How does a small helical protein hold on to a surface where greasy side chains sit among charged ones? It has to cover the nonpolar patches without burying a charge that has no partner. Here the target is a DUF4388 domain-containing protein from Malonomonas rubra, and the binder is a 63-residue, three-helix minibinder. All structures and outcomes are computed, not measured.

Target: MTLAQAFSEHLVAGQQGQLVVKFVGDVHLCKILVEDGRAVHISHGRVSPEEILGTLASKTVEWVNFIAGYPVRKKLDFPLHENLIATVSGAAAPAAPAAPAAPTPAAEEAAPQPAAPAAEGPQVAADKVAAAVDGFVDRVGPLGTILAENAAGALGYVSGNPMPMSHYTNFIDALSQEVPEDERGDFIEQFKL

Starting binder, the first running best: NPNRPMTEADWEYFENLVDDYLNPMLSPRYRRRKLREMRDHVREFPAHDREMMRAFAERRYAQ

Computed backbone of the complex, before any changes:
Amino acid sequence: MTLAQAFSEHLVAGQQGQLVVKFVGDVHLCKILVEDGRAVHISHGRVSPEEILGTLASKTVEWVNFIAGYPVRKKLDFPLHENLIATVSGAAAPAAPAAPAAPTPAAEEAAPQPAAPAAEGPQVAADKVAAAVDGFVDRVGPLGTILAENAAGALGYVSGNPMPMSHYTNFIDALSQEVPEDERGDFIEQFKL
Amino acid sequence: NPNRPMTEADWEYFENLVDDYLNPMLSPRYRRRKLREMRDHVREFPAHDREMMRAFAERRYAQ
């Protein structure tokens, strides 16, 4: 899919959301806020909108995704939409027909989770488990708590209880997969028994 | 810089990081990088702003 095709598909009256573009060889995503079919904001890492516009024609699209209903919380105070259309028109070959819309995921009700039975063997104290969670959250940031809760929940662990040593080892290994690679060794060394 | 006020641009940058992390088209490597960028970003701001960013990210994660 080309950038021109993505614009023709998603910059259509009545559309609201975020158009996400991954460019080949680029580590940051380009994100375009769309309000009533108009591009009203663009970001690409910390690069200014003017600089983004100046380089779009030289980039190759790897993939495009549209997040429908994404809130539009900021608008640029210059004619972004017209500049984007002009930029892609100057570089575009004739576009193929638009691809079919992605399927809507089914709503899923959370299944009740039975309480895990007490595990046998040595136990890790609740305050040691809490300390490991705190260390994980410090390294991971604002999603750390929910990620730790998900990992603990997968083991049937309830906060405030001792954790069986075998579960604790698995828990630390699971958490370590979400820790940044350059900090993972230090995390494991500090908390794995 | 514990007193740096958060701007609309700072908020938009954070929202983009959360959406990058949650995008199923991203590789695990990009997702881990986005987690790190979220962490580094929130550390630049006061506790109130950090709590608001955490609550937003958790809400989007649960969707």

## Trial 1: E8V, E12F, Y61I

Would these mutations change how the binder holds the target?

Result: Yes, predicted binding is far weaker. Binder E8 and E12, in helix 1, had no steady contacts. Y61, in helix 3, lay against target L143, I146 and L147 and hydrogen-bonded to N150. The variant cannot be placed reliably. Losing the tyrosine is a plausible cause, though three mutations share the blame.

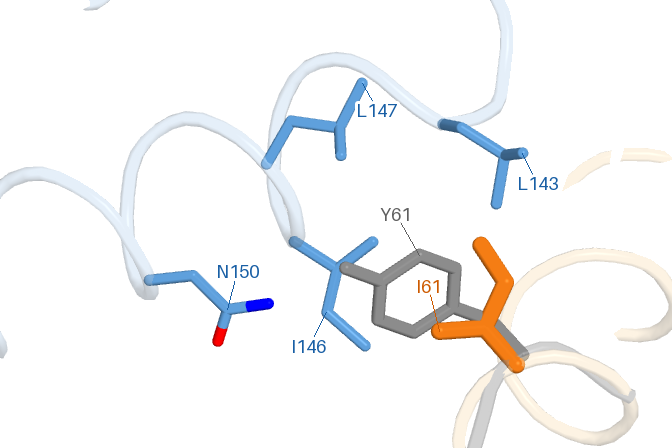
Y61I laid onto the earlier pose near L143, I146, L147 and N150, with the old side chain gray, the new one orange and target residues blue. Each close-up shows one of several predicted models, with close polar atoms joined by dashes; only those that persist from model to model count as bonds in the text.

## Trial 2: E12P, D19T, R60K

How does this trio look for binding?

Result: Unremarkable, with predicted binding about unchanged. Binder D19 only grazed target K31, R60 grazed Y70, and E12 had no steady partner. The pose shifts, and none of the replacements makes a lasting contact. The running best stays.

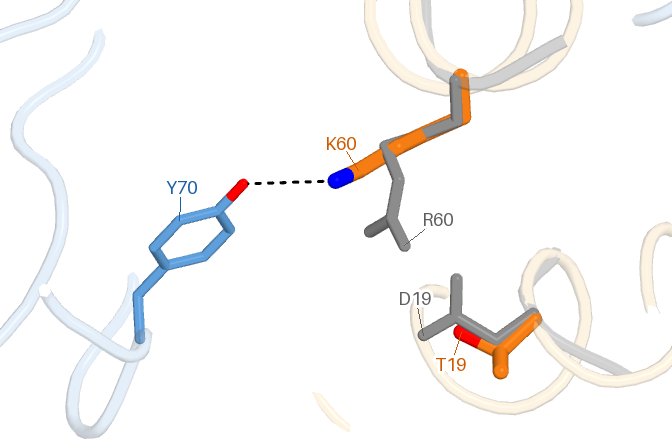
R60K and D19T with target Y70, the old binder laid onto the new pose.

## Trial 3: E8T

Should we expect E8T to boost binding?

Result: No, expect essentially no change. The pose moves, but neither glutamate nor threonine at this helix 1 position steadily touches the target. The mutation is not kept.

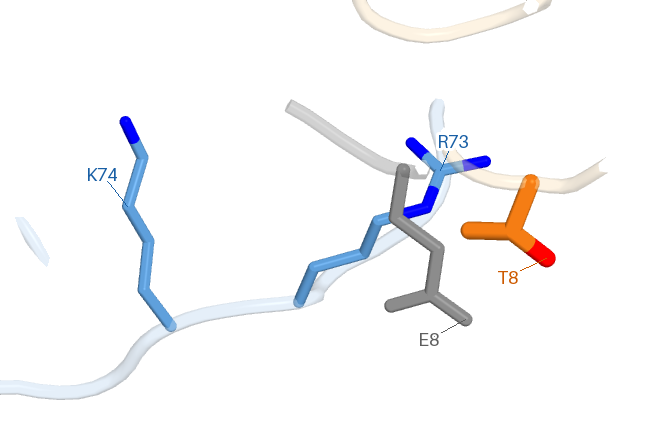
E8T with target R73 and K74.

## Trial 4: Y61L

Is the Y61L variant a stronger binder?

Result: No, it is predicted to be weaker. In a shifted pose, leucine keeps target I146 but loses L143, L147 and the hydrogen bond to N150. Greasiness alone seems insufficient: tyrosine offers a broad ring and a hydroxyl, which both leucine and isoleucine lack.

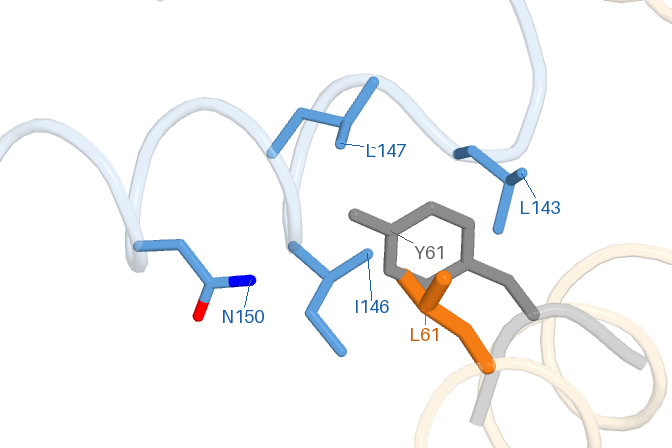
Y61L with target L143, I146, L147 and N150.

## Trial 5: R39Y

Which way does R39Y move binding?

Result: Sharply downward in the prediction. Binder R39, in helix 2, ran along target R139, V140 and G141, hydrogen-bonded to the R139 backbone and formed a salt bridge with E183. Tyrosine cannot supply that charge, and no dependable pose emerges.

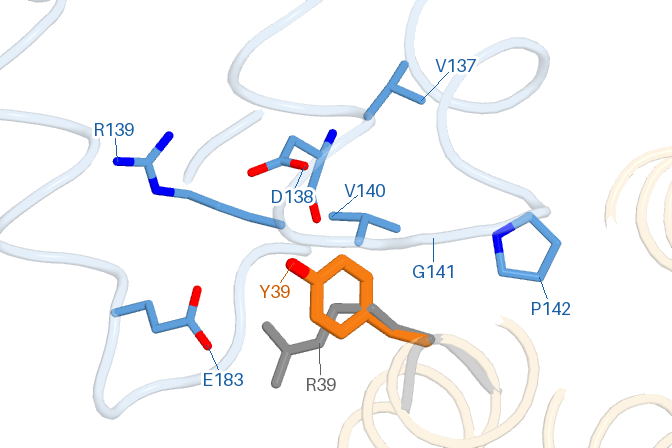
R39Y laid onto the earlier pose, near target R139, V140, G141 and E183.

## Trial 6: R39W

Would R39W alter binding relative to the running best?

Result: Yes, it is modelled as far weaker. Again the binder finds no convincing placement. Tryptophan can donate a hydrogen bond but cannot form the salt bridge to target E183. Together, the two aromatics suggest this spot needs arginine's flexible reach and positive tip.

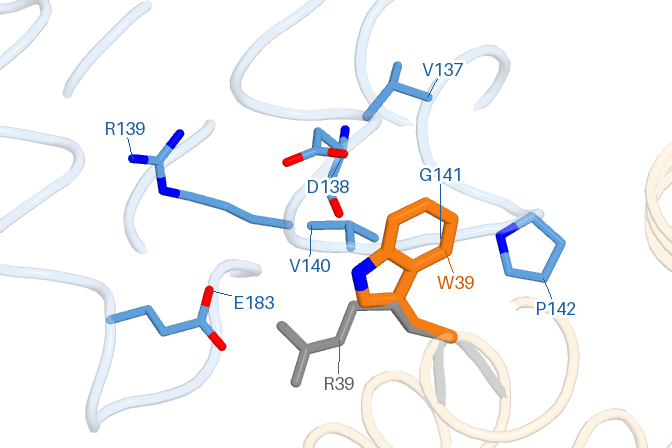
R39W laid onto the earlier pose, near target R139, V140, G141 and E183.

## Trial 7: R60V

How does R60V look for binding?

Result: Neutral, with computed binding about level. The pose shifts and the faint touch on target Y70 disappears. Like lysine before it, valine suggests that this helix 3 position contributes little. It is not carried forward.

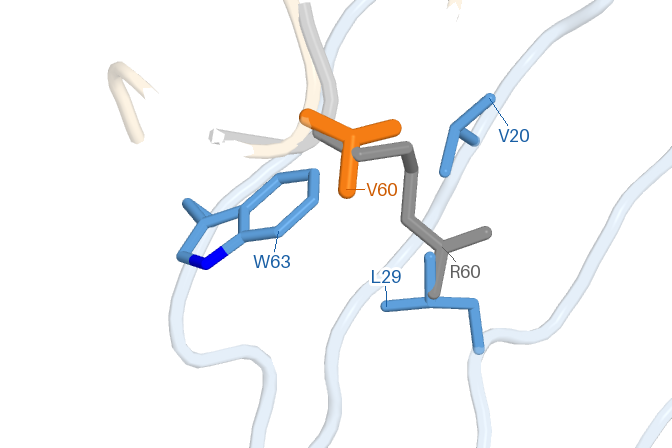
R60V with target V20, L29 and W63, the old binder laid onto the new pose.

## Trial 8: R54M

Is a boost likely from R54M?

Result: No, expect a decline. Methionine in helix 3 still rests on target P142, as arginine did, but the pose shifts. Binder M38 loses target L143, and binder R4 approaches the like-charged R46, while E12 and E15 gain polar contacts. These mixed changes do not clearly explain the drop.

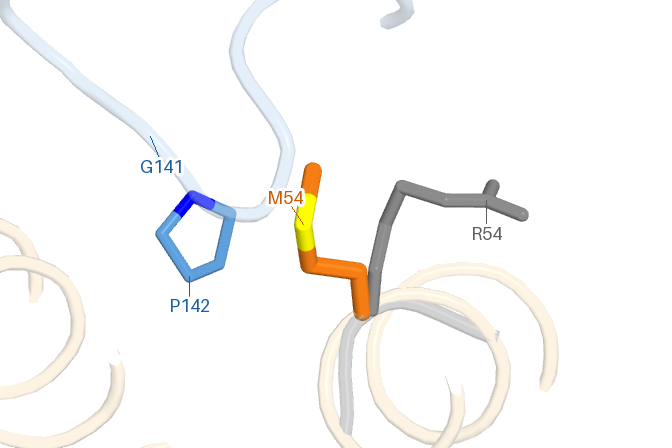
R54M with target G141 and P142, the old binder laid onto the new pose.

## Trial 9: Y30F

Does Y30F make a stronger binder?

Result: Yes, far stronger by prediction. Binder Y30, in helix 2, had no steady contact, whereas phenylalanine leans on target K22. Removing the hydroxyl may let the ring settle against the lysine's carbon chain. The pose shifts and helix 1 gains contacts: D10 and E12 form salt bridges with target R46 and K74, and Y13 meets H28. This becomes the running best.

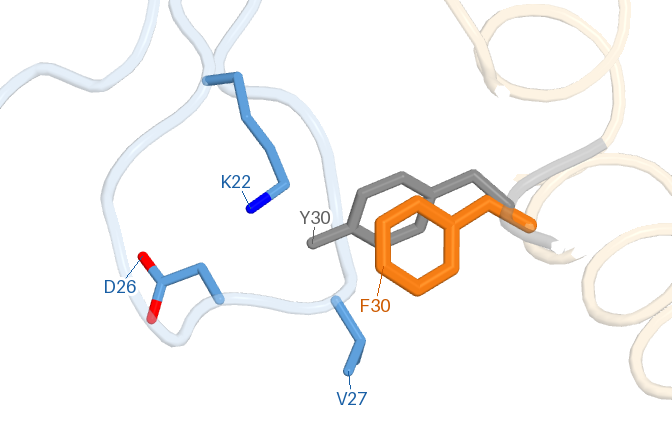
Y30F with target K22, D26 and V27.

## Trial 10: D10E

In which direction does D10E take binding?

Result: Downward, as predicted binding deteriorates. The charge is the same, yet glutamate loses the salt bridge to target R46, perhaps because its extra carbon misplaces the acid. Nearby, binder N16 trades a hydrogen bond to the target G45 backbone for bonds to K31. D10 stays.

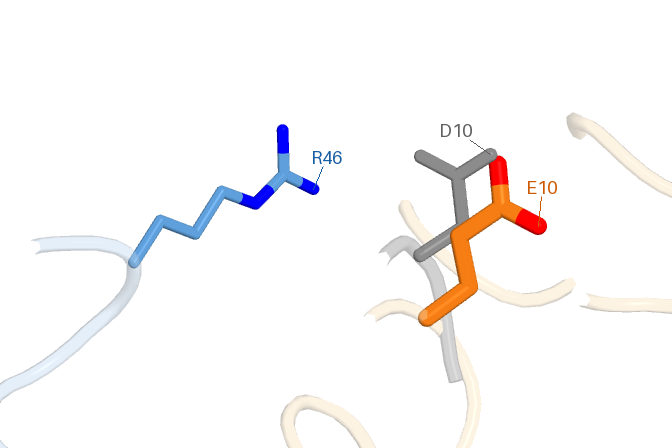
D10E with target R46.

## Trial 11: L26S

Would L26S make any difference to binding?

Result: Yes, the binder is expected to bind more strongly. In the loop before helix 2, leucine pressed against target L29, while serine only brushes L29 and W63. Binder F30 now reaches target V27 and L29, and N16 rests on K31, although Q63 loses a hydrogen bond to R73. The smaller residue may give the ring room. L26S joins the running best.

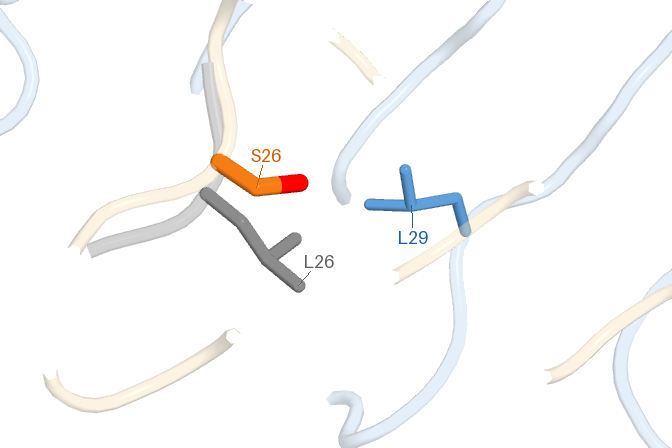
L26S with target L29.

## Trial 12: E15L, F30L, L35Q

How does this combination look for binding?

Result: Poor, with a large predicted loss. Binder L15 finds target L29, but L30 loses the ring's contacts with K22, V27 and L29. Q35 keeps only V140 of the V140, L143 and L147 cluster that leucine covered. The pose shifts, and the D10 and E12 salt bridges break. No single mutation can be blamed.

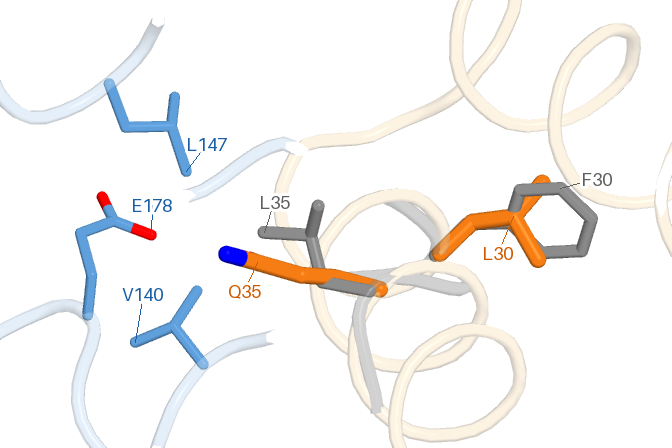
L35Q and F30L with target V140, L147 and E178, the old binder laid onto the new pose.

## Trial 13: S26F, M38I, E58W

Should we expect these three to strengthen binding?

Result: No, expect a steep decline. No trustworthy pose remains. Binder S26 sat lightly by target L29 and W63, M38 covered P142 and L143, and E58 touched I146. Two bulky rings and a branched side chain might crowd the interface, but their effects cannot be separated.

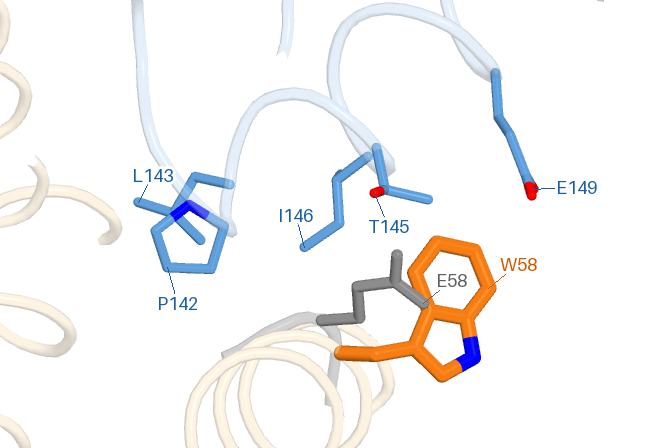
E58W with target P142, L143, T145, I146 and E149.

## Trial 14: E58I

Is the E58I variant a stronger binder?

Result: No, it is predicted to bind about as well. Glutamate in helix 3 lay against target I146, while isoleucine merely skims P142, L143 and I146. A greasy residue near a greasy patch apparently adds little without a close fit. E58 stays.

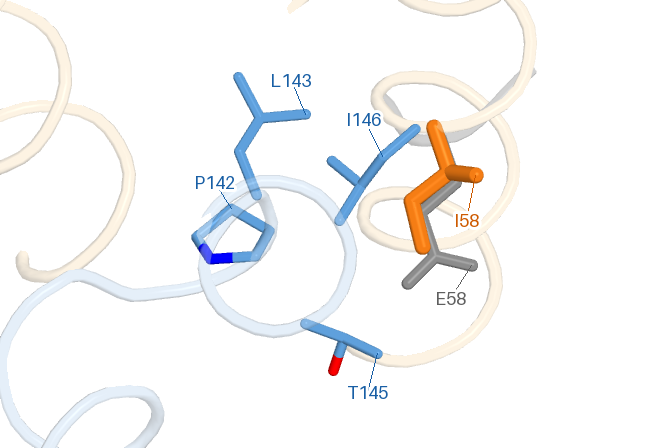
E58I with target P142, L143, T145 and I146.

## Trial 15: P28Q, R32I, K34F

Which way do these helix 2 mutations move binding?

Result: Upward, with predicted binding improved. Binder Q28 hydrogen-bonds to target E178 and the Q177 backbone, where proline had no steady contact. I32 still touches E178, shedding both arginine's salt bridge to E181 and its closeness to positive R184. F34 replaces lysine's hydrogen bonds to the V27 backbone and H28 with packing against both residues, and binder E37 now bonds to H28. The three share the credit and enter the running best.

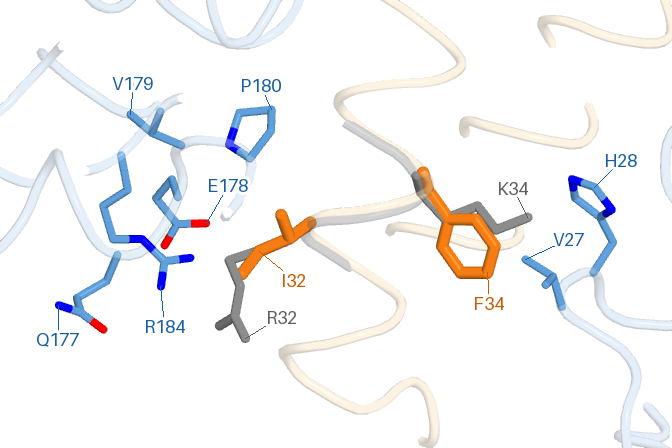
R32I and K34F with target V27, H28, Q177, E178 and R184.

## Trial 16: L35N

Would L35N change the binder's grip?

Result: Yes, it is predicted to loosen. Asparagine keeps target V140 and adds a hydrogen bond to its backbone, but loses L143 and L147. Binder M38 and Y61 also lose L143 and L147, respectively, and F30 loses K22. As with glutamine, a polar amide seems a poor substitute for leucine in this hydrophobic cluster.

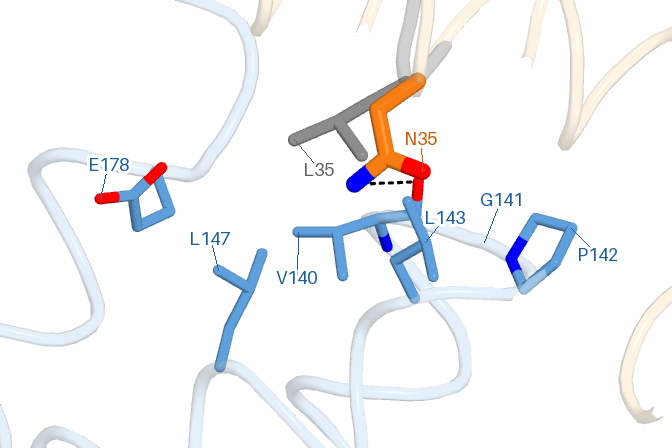
L35N with target V140, L143 and L147.

## What this target wants

The overall best design carries L26S, P28Q, Y30F, R32I and K34F, and is predicted to bind far better than the start.

Final binder: NPNRPMTEADWEYFENLVDDYLNPMSSQRFRIRFLREMRDHVREFPAHDREMMRAFAERRYAQ

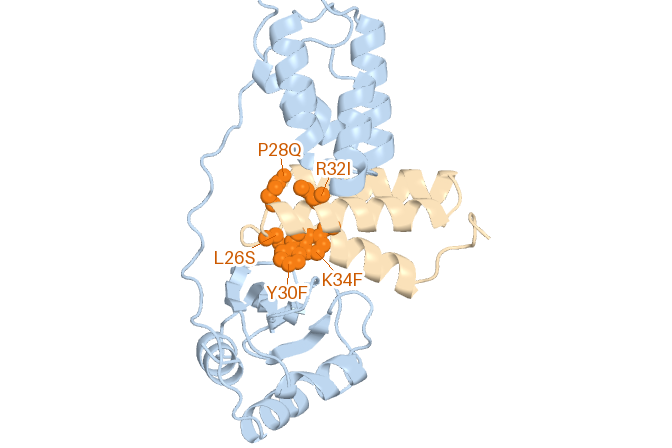
The final complex, with the target pale blue, the binder pale orange and side chains that differ from the start as orange spheres.

The predictions favor a hydrophobic center, with binder L35, M38 and Y61 covering the target's V140, P142, L143, I146 and L147. Beside it, they favor arginine at 39, pairing with target E183 and the R139 backbone, and arginine over methionine at 54.

At the target's K22, V27 and H28, the preferred arrangement is phenylalanine at binder 30, with a small serine at 26. Q28, I32 and F34 are favored as a set. In helix 1, the short acid D10 suits target R46.

The predictions argue against aromatics at binder 39, polar amides at 35, smaller aliphatics at 61 and a longer acid at 10. The single mutations tried at 8, 58 and 60 make little computed difference.